Edits to a 72-residue minibinder against an AraC/XylS-type HTH protein

The target was an HTH araC/xylS-type domain-containing protein from Hyphomicrobiales.

Target sequence: MELAPIRRLISDAGTALAFDPALGRRLSADFEALFLHPPAQRLIGLLTILAKLAEERTRQPLSSVIPQQHVGDRSRIDRVLVHIHKHYHAPLRMEELAEIAFLSISGLHRLFQRHTQMSVSEYVIALRIGESCSRLSGTNQPIQHIAAEVGYASLANFNRQFRRLRGMSPPREYRMSFRR

Starting binder sequence: SEEEIREVREAIENLESLTELAVYALRGYLKEKYSDPSFRRMQYYSKKYEIRELAEELRERLEEILRELEEQ

This is the structural model for those sequences.
């Protein structure tokens, strides 16, 4: 592994650049590239983002305290979310998710609602539609192929859920918005 | 060398804070990309987990490099 990006990580610690609302805008192209890459290349995309964030911290040293993300009670929800993200393209069983969390099904629903503010079902639907958005904007795959890859057996159901979550825009219209 | 060991240790120490800064920056990116608040929240949670999984993979590789350097 090349050390140059790692050396940029070394140079910075502890700025509050997270309070800069423009930061995400300046990194938009890098986030787009990260999420469009095949899994093998996503690590390089992350390293690019981290290196740019390290540079931002160096240029703006007057920022206040770095935001703290509490790791808190994340182990149960993290295990569930890791499983969902690996398996969302196939049917997910509530019993299986509850087992992974070491909870009853009702305990799982409460845990998931508390941390995500949505049901497991809503989360899976939105994950599938979000992944379809990446493929719609980043590839020329046929729409029905994308729908199947993200877990929809029915193109009609995919189109309905896509429109519901994307503000009534059909998948083809969404794709064309990135092609100009 | 001792300098390389120190550099890798500092990278590991900085990785967590820079990763969380990337997670916060993600909010601004998604706000520009998606107008629907429910969809943005869902994308935030899914993309946050992807970033954290990738950061854990990077940490593992840095720790491997560190072990190799310490064995020299």
């Amino acid at each position: 592994m090349e050390l140059a990006p790692i050396r940029r990580l070394i140079s910075d610690a502890g700025t509050a650049l997270a309070f800069d609302p423009a930061l995400g805008r300046r990194l938009s192209a890098d986030f787009e590239a990260l999420f469009l890459h095949p899994p093998a290349q996503r690590l390089i995309g992350l390293l690019t983002i981290l290196a740019k964030l390290a540079e931002e911290r160096t240029r703006q040293p007057l920022s206040s305290v770095i935001p703290q993300q509490h790791v808190g009670d994340r182990s149960r929800i993290d295990r569930v979310l890791v499983h969902i993200h690996k398996h969302y393209h196939a049917p997910l069983r509530m019993e299986e998710l509850a087992e992974i969390a070491f909870l009853s099904i009702s305990g799982l629903h409460r845990l998931f609602q508390r941390h995500t503010q949505m049901s497991v079902s809503e989360y899976v639907i939105a994950l599938r539609i979000g992944e379809s958005c990446s493929r719609l904007s980043g590839t020329n795959q046929p729409i029905q192929h994308i729908a199947a890859e993200v877990g929809y057996a029915s193109l009609a159901n995919f189109n309905r859920q896509f429109r519901r979550l994307r503000g009534m825009s059909p998948p083809r219209e969404y794709r064309m918005s990135f092609r100009r | 060398s001792e300098e390389e060991i120190r550099e890798v240790r500092e990278a590991i120490e900085n990785l967590e804070s820079l990763t969380e800064l990337a997670v916060y920056a993600l909010r601004g990116y998604l706000k520009e990309k998606y107008s629907d608040p429910s969809f943005r929240r869902m994308q935030y949670y899914s993309k946050k987990y992807e970033i954290r999984e990738l950061a854990e993979e990077l940490r593992e590789r840095l720790e491997e490099i560190l072990r190799e350097l310490e064995e020299q």

All structures were computed, as was every verdict on whether binding rose, fell or held steady; nothing was measured.

Mutant 1. With L21F and S38K, the design scored above the starting binder. In binder helix 1, Leu21 had touched target Leu17, Ala18, Leu23, Leu53 and Arg57, whereas Phe21 lay against Leu23, Leu53 and Leu62, a greasy patch that plausibly suits an aromatic ring. In helix 2, Ser38 had made no stable contact, and Lys38 only grazed target Glu122. Neither edit could be credited separately, and both entered the template, the best design so far.

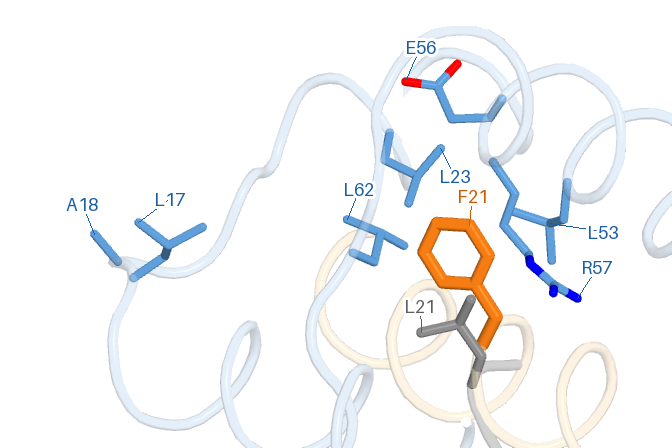
L21F, with the old side chain in gray, the new one in orange, and target residues including Leu23, Leu53 and Leu62 in blue. Only one of the repeated predictions is pictured each time, with dashes for its possible hydrogen bonds; the text goes by what most predictions agree on, which may be fewer bonds.

Mutant 2. Y29R and S46F together gave a far poorer predicted binder than the template. Tyr29 in helix 1 had rested against target Gly24, Ser28, Phe31, Glu32 and Phe35 and hydrogen-bonded to Glu32, while Ser46 in helix 2 had touched target Tyr123. The mutant could not be placed reliably, so its contacts were unknown. Losing the ring at 29, adding bulk at 46, or both could have been responsible.

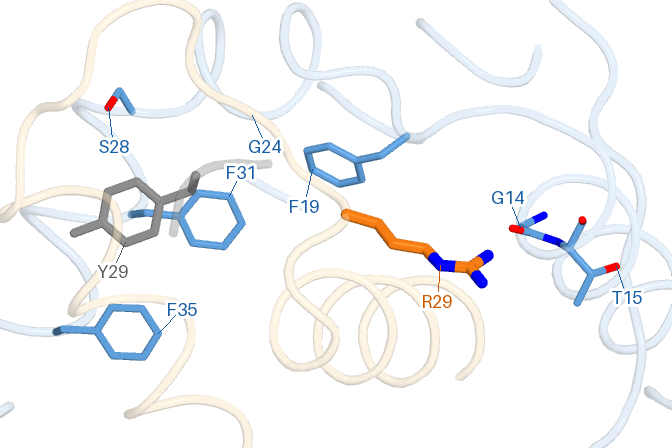
Y29R laid onto the template's pose, near target Ser28, Phe31 and Phe35.

Mutant 3. The modelled interaction got weaker with K31M and Y45N. Binder position 31 made no lasting contact as either residue. Tyr45 in helix 2 had covered target His115, Thr116, Gln117 and Met118 and hydrogen-bonded to the His115 backbone; Asn45 made only a hydrogen bond to the Thr116 backbone. The lost aromatic surface was the likelier cause, although it was not tested alone.

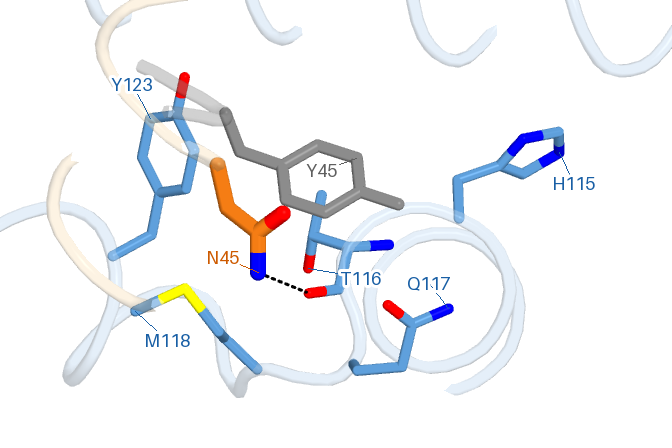
Y45N beside target His115, Thr116, Gln117 and Met118.

Mutant 4. S46T made a better predicted binder. Ser46 had reached only target Tyr123, but Thr46 also met Ala126 and Leu127, suggesting that the added methyl group filled a small hydrophobic space. Nearby, binder Glu53 replaced Tyr49 as the hydrogen-bond partner of the target Val82 backbone. Thr46 joined the template.

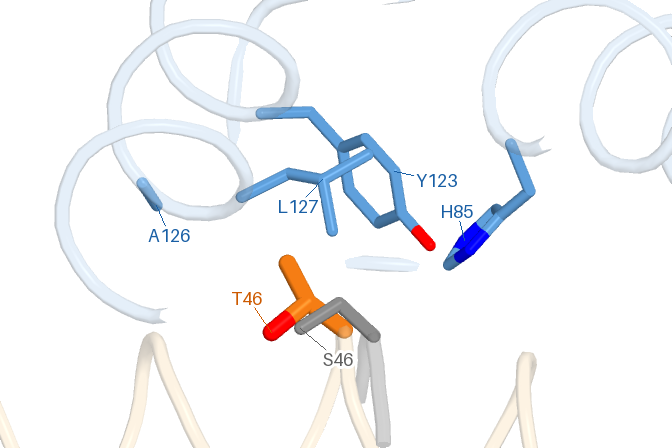
S46T with target Tyr123, Ala126 and Leu127.

Mutant 5. The pair Y24K and I51F scored below the template. In helix 1, Lys24 touched target Phe19 as Tyr24 had. In helix 2, Ile51 had contacted target Phe35, whereas Phe51 met Phe31, Leu34, Leu46 and Ile49, and binder Phe21 lost target Leu53. The larger ring may have disturbed neighbouring packing, or the missing tyrosine may have mattered.

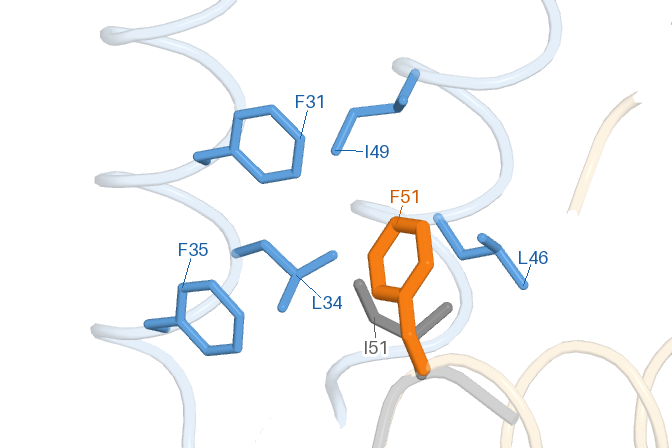
I51F among target Phe31, Leu34, Phe35, Leu46 and Ile49.

Mutant 6. F21M with F39E left predicted binding about the same. Met21 kept target Leu53 and exchanged Leu23 for Leu17 and Phe19. Phe39 in helix 2 had lain against target Ile129, Cys133, Leu165 and Arg166, none of which Glu39 held. The binder shifted, and new contacts from its Arg41 and Tyr45 may have offset the loss. The template was retained.

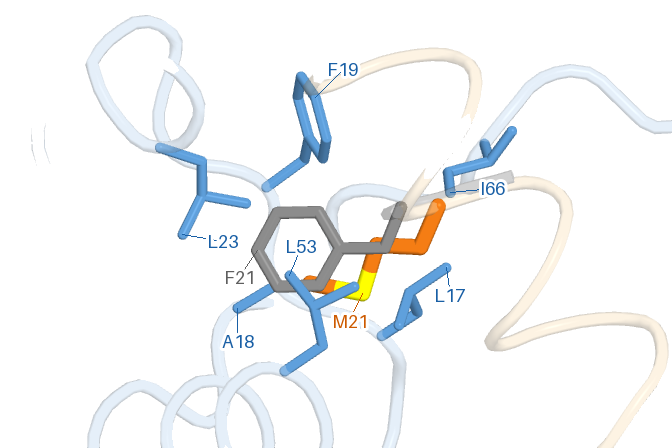
F21M near target Leu17, Phe19, Leu23 and Leu53.

Mutant 7. G28Q scored level with the template. Gly28 in helix 1 had just brushed target Pro21 and Gly24; Gln28 hydrogen-bonded to both backbones and leaned on Pro21. Losses elsewhere, including the contact of binder Tyr29 with target Phe35, may have cancelled any benefit. The template stayed unchanged.

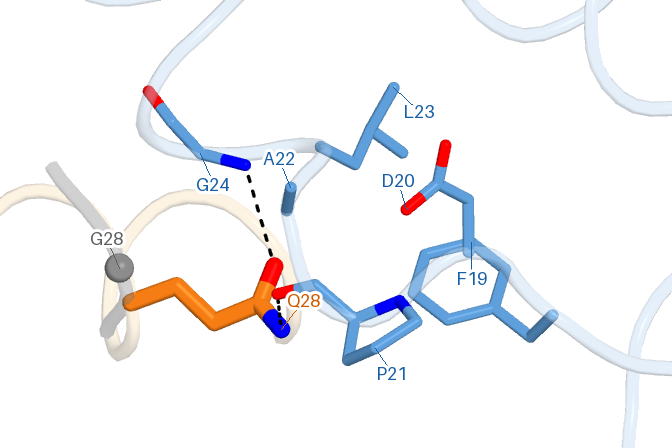
G28Q beside target Pro21 and Gly24.

Mutant 8. R52N was expected to be a much weaker binder. Arg52 in helix 2 had only skimmed target Gln69, and Asn52 had no consistent partner, so direct contacts did not explain the drop. The binder moved, with its Tyr34 leaving target Arg166 and its Phe39 leaving Ile129 and Cys133. Asparagine favors helices less than arginine does, which may have contributed.

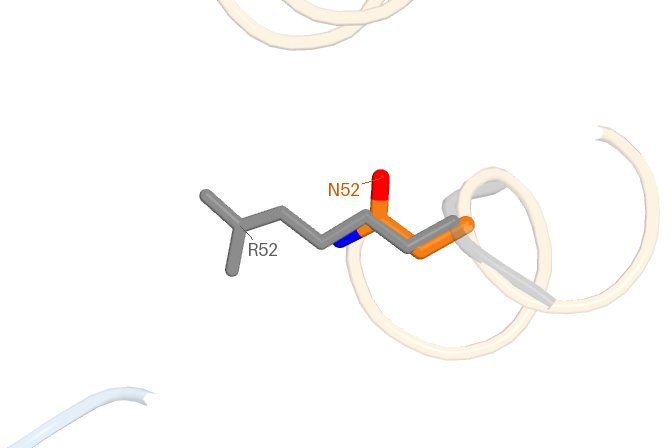
R52N, with the old binder laid onto the new pose and no target residue close enough to be drawn.

Mutant 9. Y24L and L26Y, both in helix 1, weakened the modelled interaction. Tyr24 had rested on target Phe19, while Leu24 made only glancing contact with Gly14, Thr15, Phe19 and Val65. Tyr26 kept the partners of Leu26, target Phe31 and Phe35, but binder Tyr29 lost Phe35. Looser packing at 24 and crowding at 26 were both plausible causes.

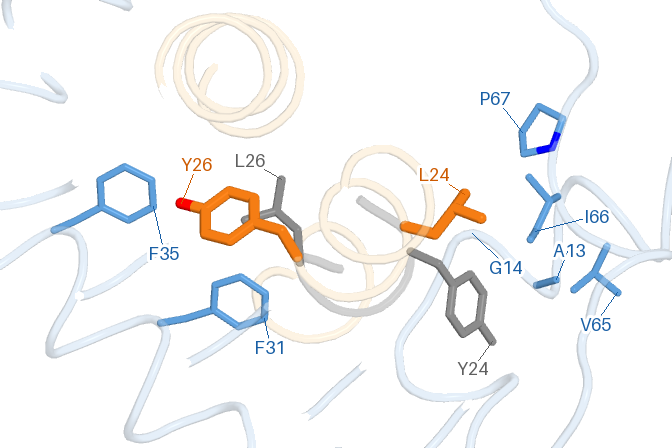
Y24L and L26Y with target Gly14, Phe31, Phe35 and Val65.

Mutant 10. K47H scored far below the template. Lys47 in helix 2 and its replacement both touched target Phe35, so that contact offered no explanation. However, binder Phe39 lost target Ile129 and Cys133, and binder Gln43 lost its hydrogen bond to the Ala126 backbone. A rigid, mostly neutral ring may have fitted less well than the flexible, positively charged lysine.

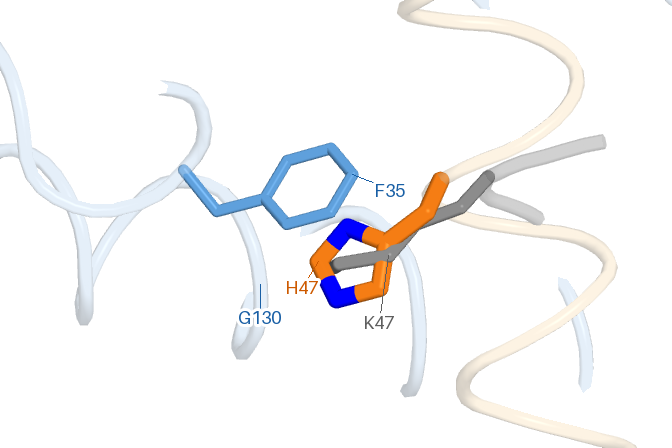
K47H beside target Phe35 and Gly130.

Mutant 11. Y29M alone produced a much poorer predicted binder. Met29 still touched target Ser28, Phe31 and Phe35, but lost Gly24 and Glu32, including the hydrogen bond to the latter. Together with mutant 2, this suggested that the site needed both features of tyrosine: a ring for the phenylalanines and a hydroxyl for the glutamate.

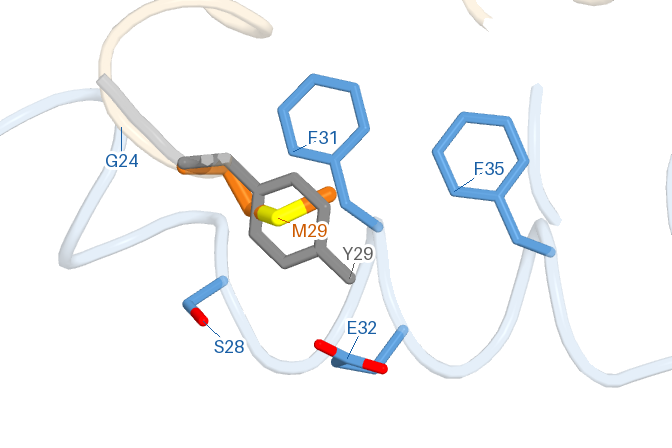
Y29M with target Gly24, Ser28, Phe31, Glu32 and Phe35.

Mutant 12. With Y49I, the design was expected to be a weaker binder. Tyr49 in helix 2 had contacted target Leu81 and Tyr123 and hydrogen-bonded to the His115 backbone. Ile49 kept the first two and added His85, but its side chain could not form the hydrogen bond, and binder Tyr45 lost target Thr116. Hydrophobic contact alone was apparently not enough here.

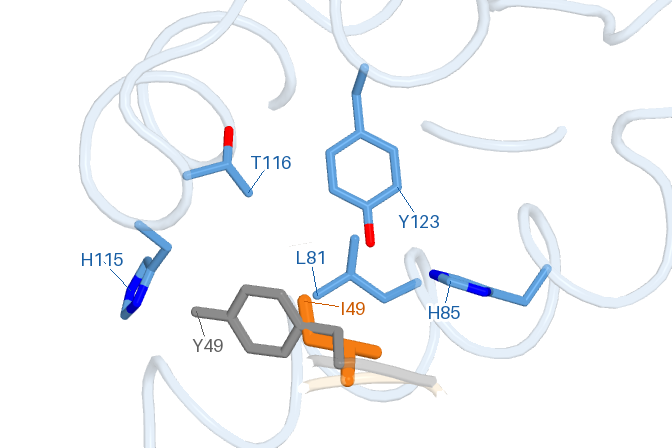
Y49I among target Leu81, His85, His115 and Tyr123.

Mutant 13. When G28Q was combined with I65E, the modelled interaction got stronger. Gln28 did not keep even the light contacts of Gly28, and position 65 in helix 2 had no stable target partner before or after. Elsewhere, binder Tyr49 took over target His85 and the Val82 backbone from Glu53, and binder Leu54 gained target Leu46. Since G28Q alone had been neutral, I65E or the combination probably mattered, though its own contacts gave no reason. Both edits entered the template.

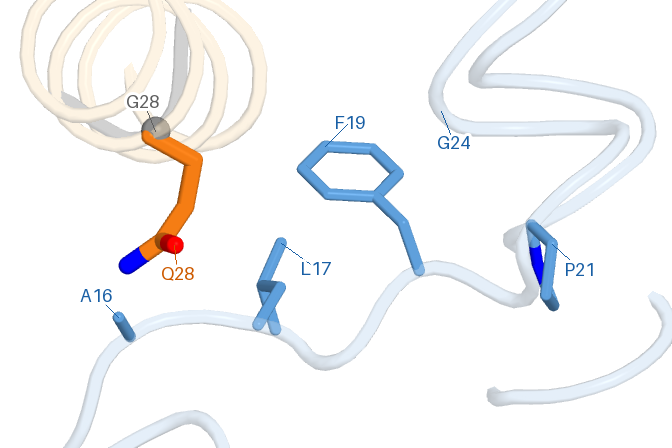
G28Q near target Phe19, Pro21 and Gly24.

Mutant 14. N14A plus M42F yielded a poorer predicted binder. Ala14 in helix 1 lost the faint contact of Asn14 with target Arg57. Met42 in helix 2 had touched target Met118, Ala126 and Leu165; Phe42 kept the first two but traded Leu165 for Tyr123 and Leu127. The binder shifted and its Phe39 left target Ile129 and Leu165, perhaps because the stiffer ring could not settle where methionine had.

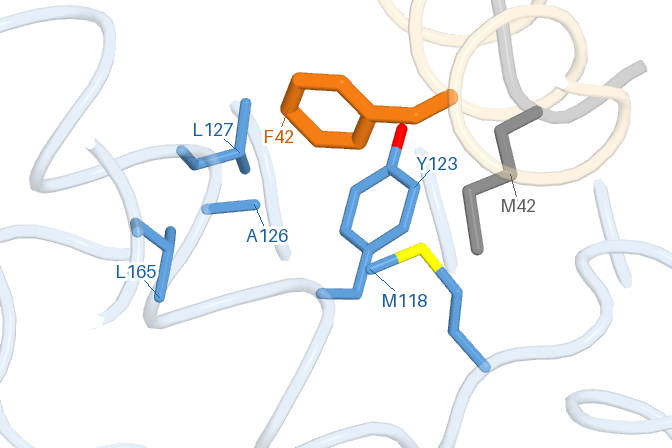
M42F with target Met118, Tyr123, Ala126, Leu127 and Leu165.

Mutant 15. M42F paired with E50F scored far below the template. Phe42 again lost target Leu165 and gained Tyr123. Glu50 in helix 2 had formed a salt bridge with target Arg42, despite lying near the like-charged Glu131. Phe50 touched target Leu34, Phe35 and Arg42 but could not pair with the arginine's charge. That loss probably added to any cost of Phe42, though neither edit was tested alone.

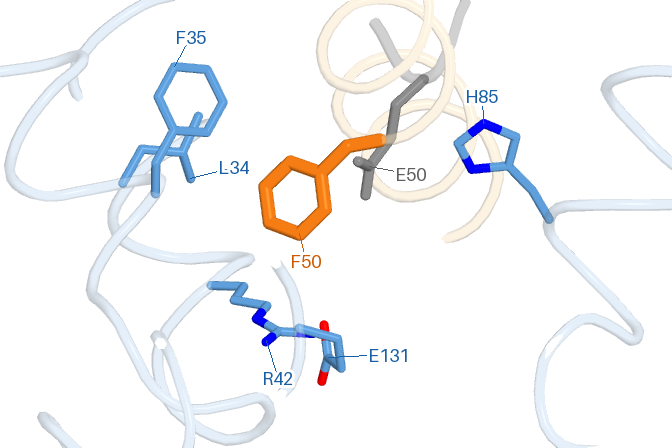
E50F near target Leu34, Phe35, Arg42 and Glu131.

The best design was mutant 13, which carried L21F, G28Q, S38K, S46T and I65E. It was a far better predicted binder than the starting design, and its interface was modelled with confidence.

Final binder sequence: SEEEIREVREAIENLESLTEFAVYALRQYLKEKYSDPKFRRMQYYTKKYEIRELAEELRERLEEELRELEEQ

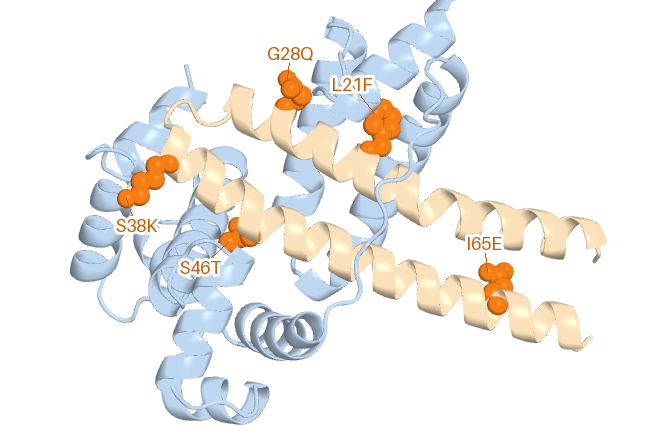
The final complex, with the target in pale blue, the binder in pale orange and side chains that differ from the start as orange spheres.

The predictions favored a largely hydrophobic interface on both binder helices, supported by a few polar bonds. Single edits gave the clearest preferences: tyrosine at 29 for target Phe31, Phe35 and Glu32; threonine at 46 for target Tyr123, Ala126 and Leu127; and tyrosine at 49 for target Leu81, His85 and a backbone hydrogen bond. They also favored keeping Lys47 and Arg52, despite their sparse contacts.

Paired edits pointed less firmly to a large hydrophobic residue at 21 for target Leu53, flexible methionine at 42 and tyrosine at 45 around target Met118, and glutamate at 50 for target Arg42. Phe39 covered target Ile129 and Leu165 but was replaceable in one pairing. The predictions argued against removing the binder's interface tyrosines or the salt bridge at 50, and, more tentatively, against aromatic rings at 26, 42, 46 and 51, even where a ring reached more of the target.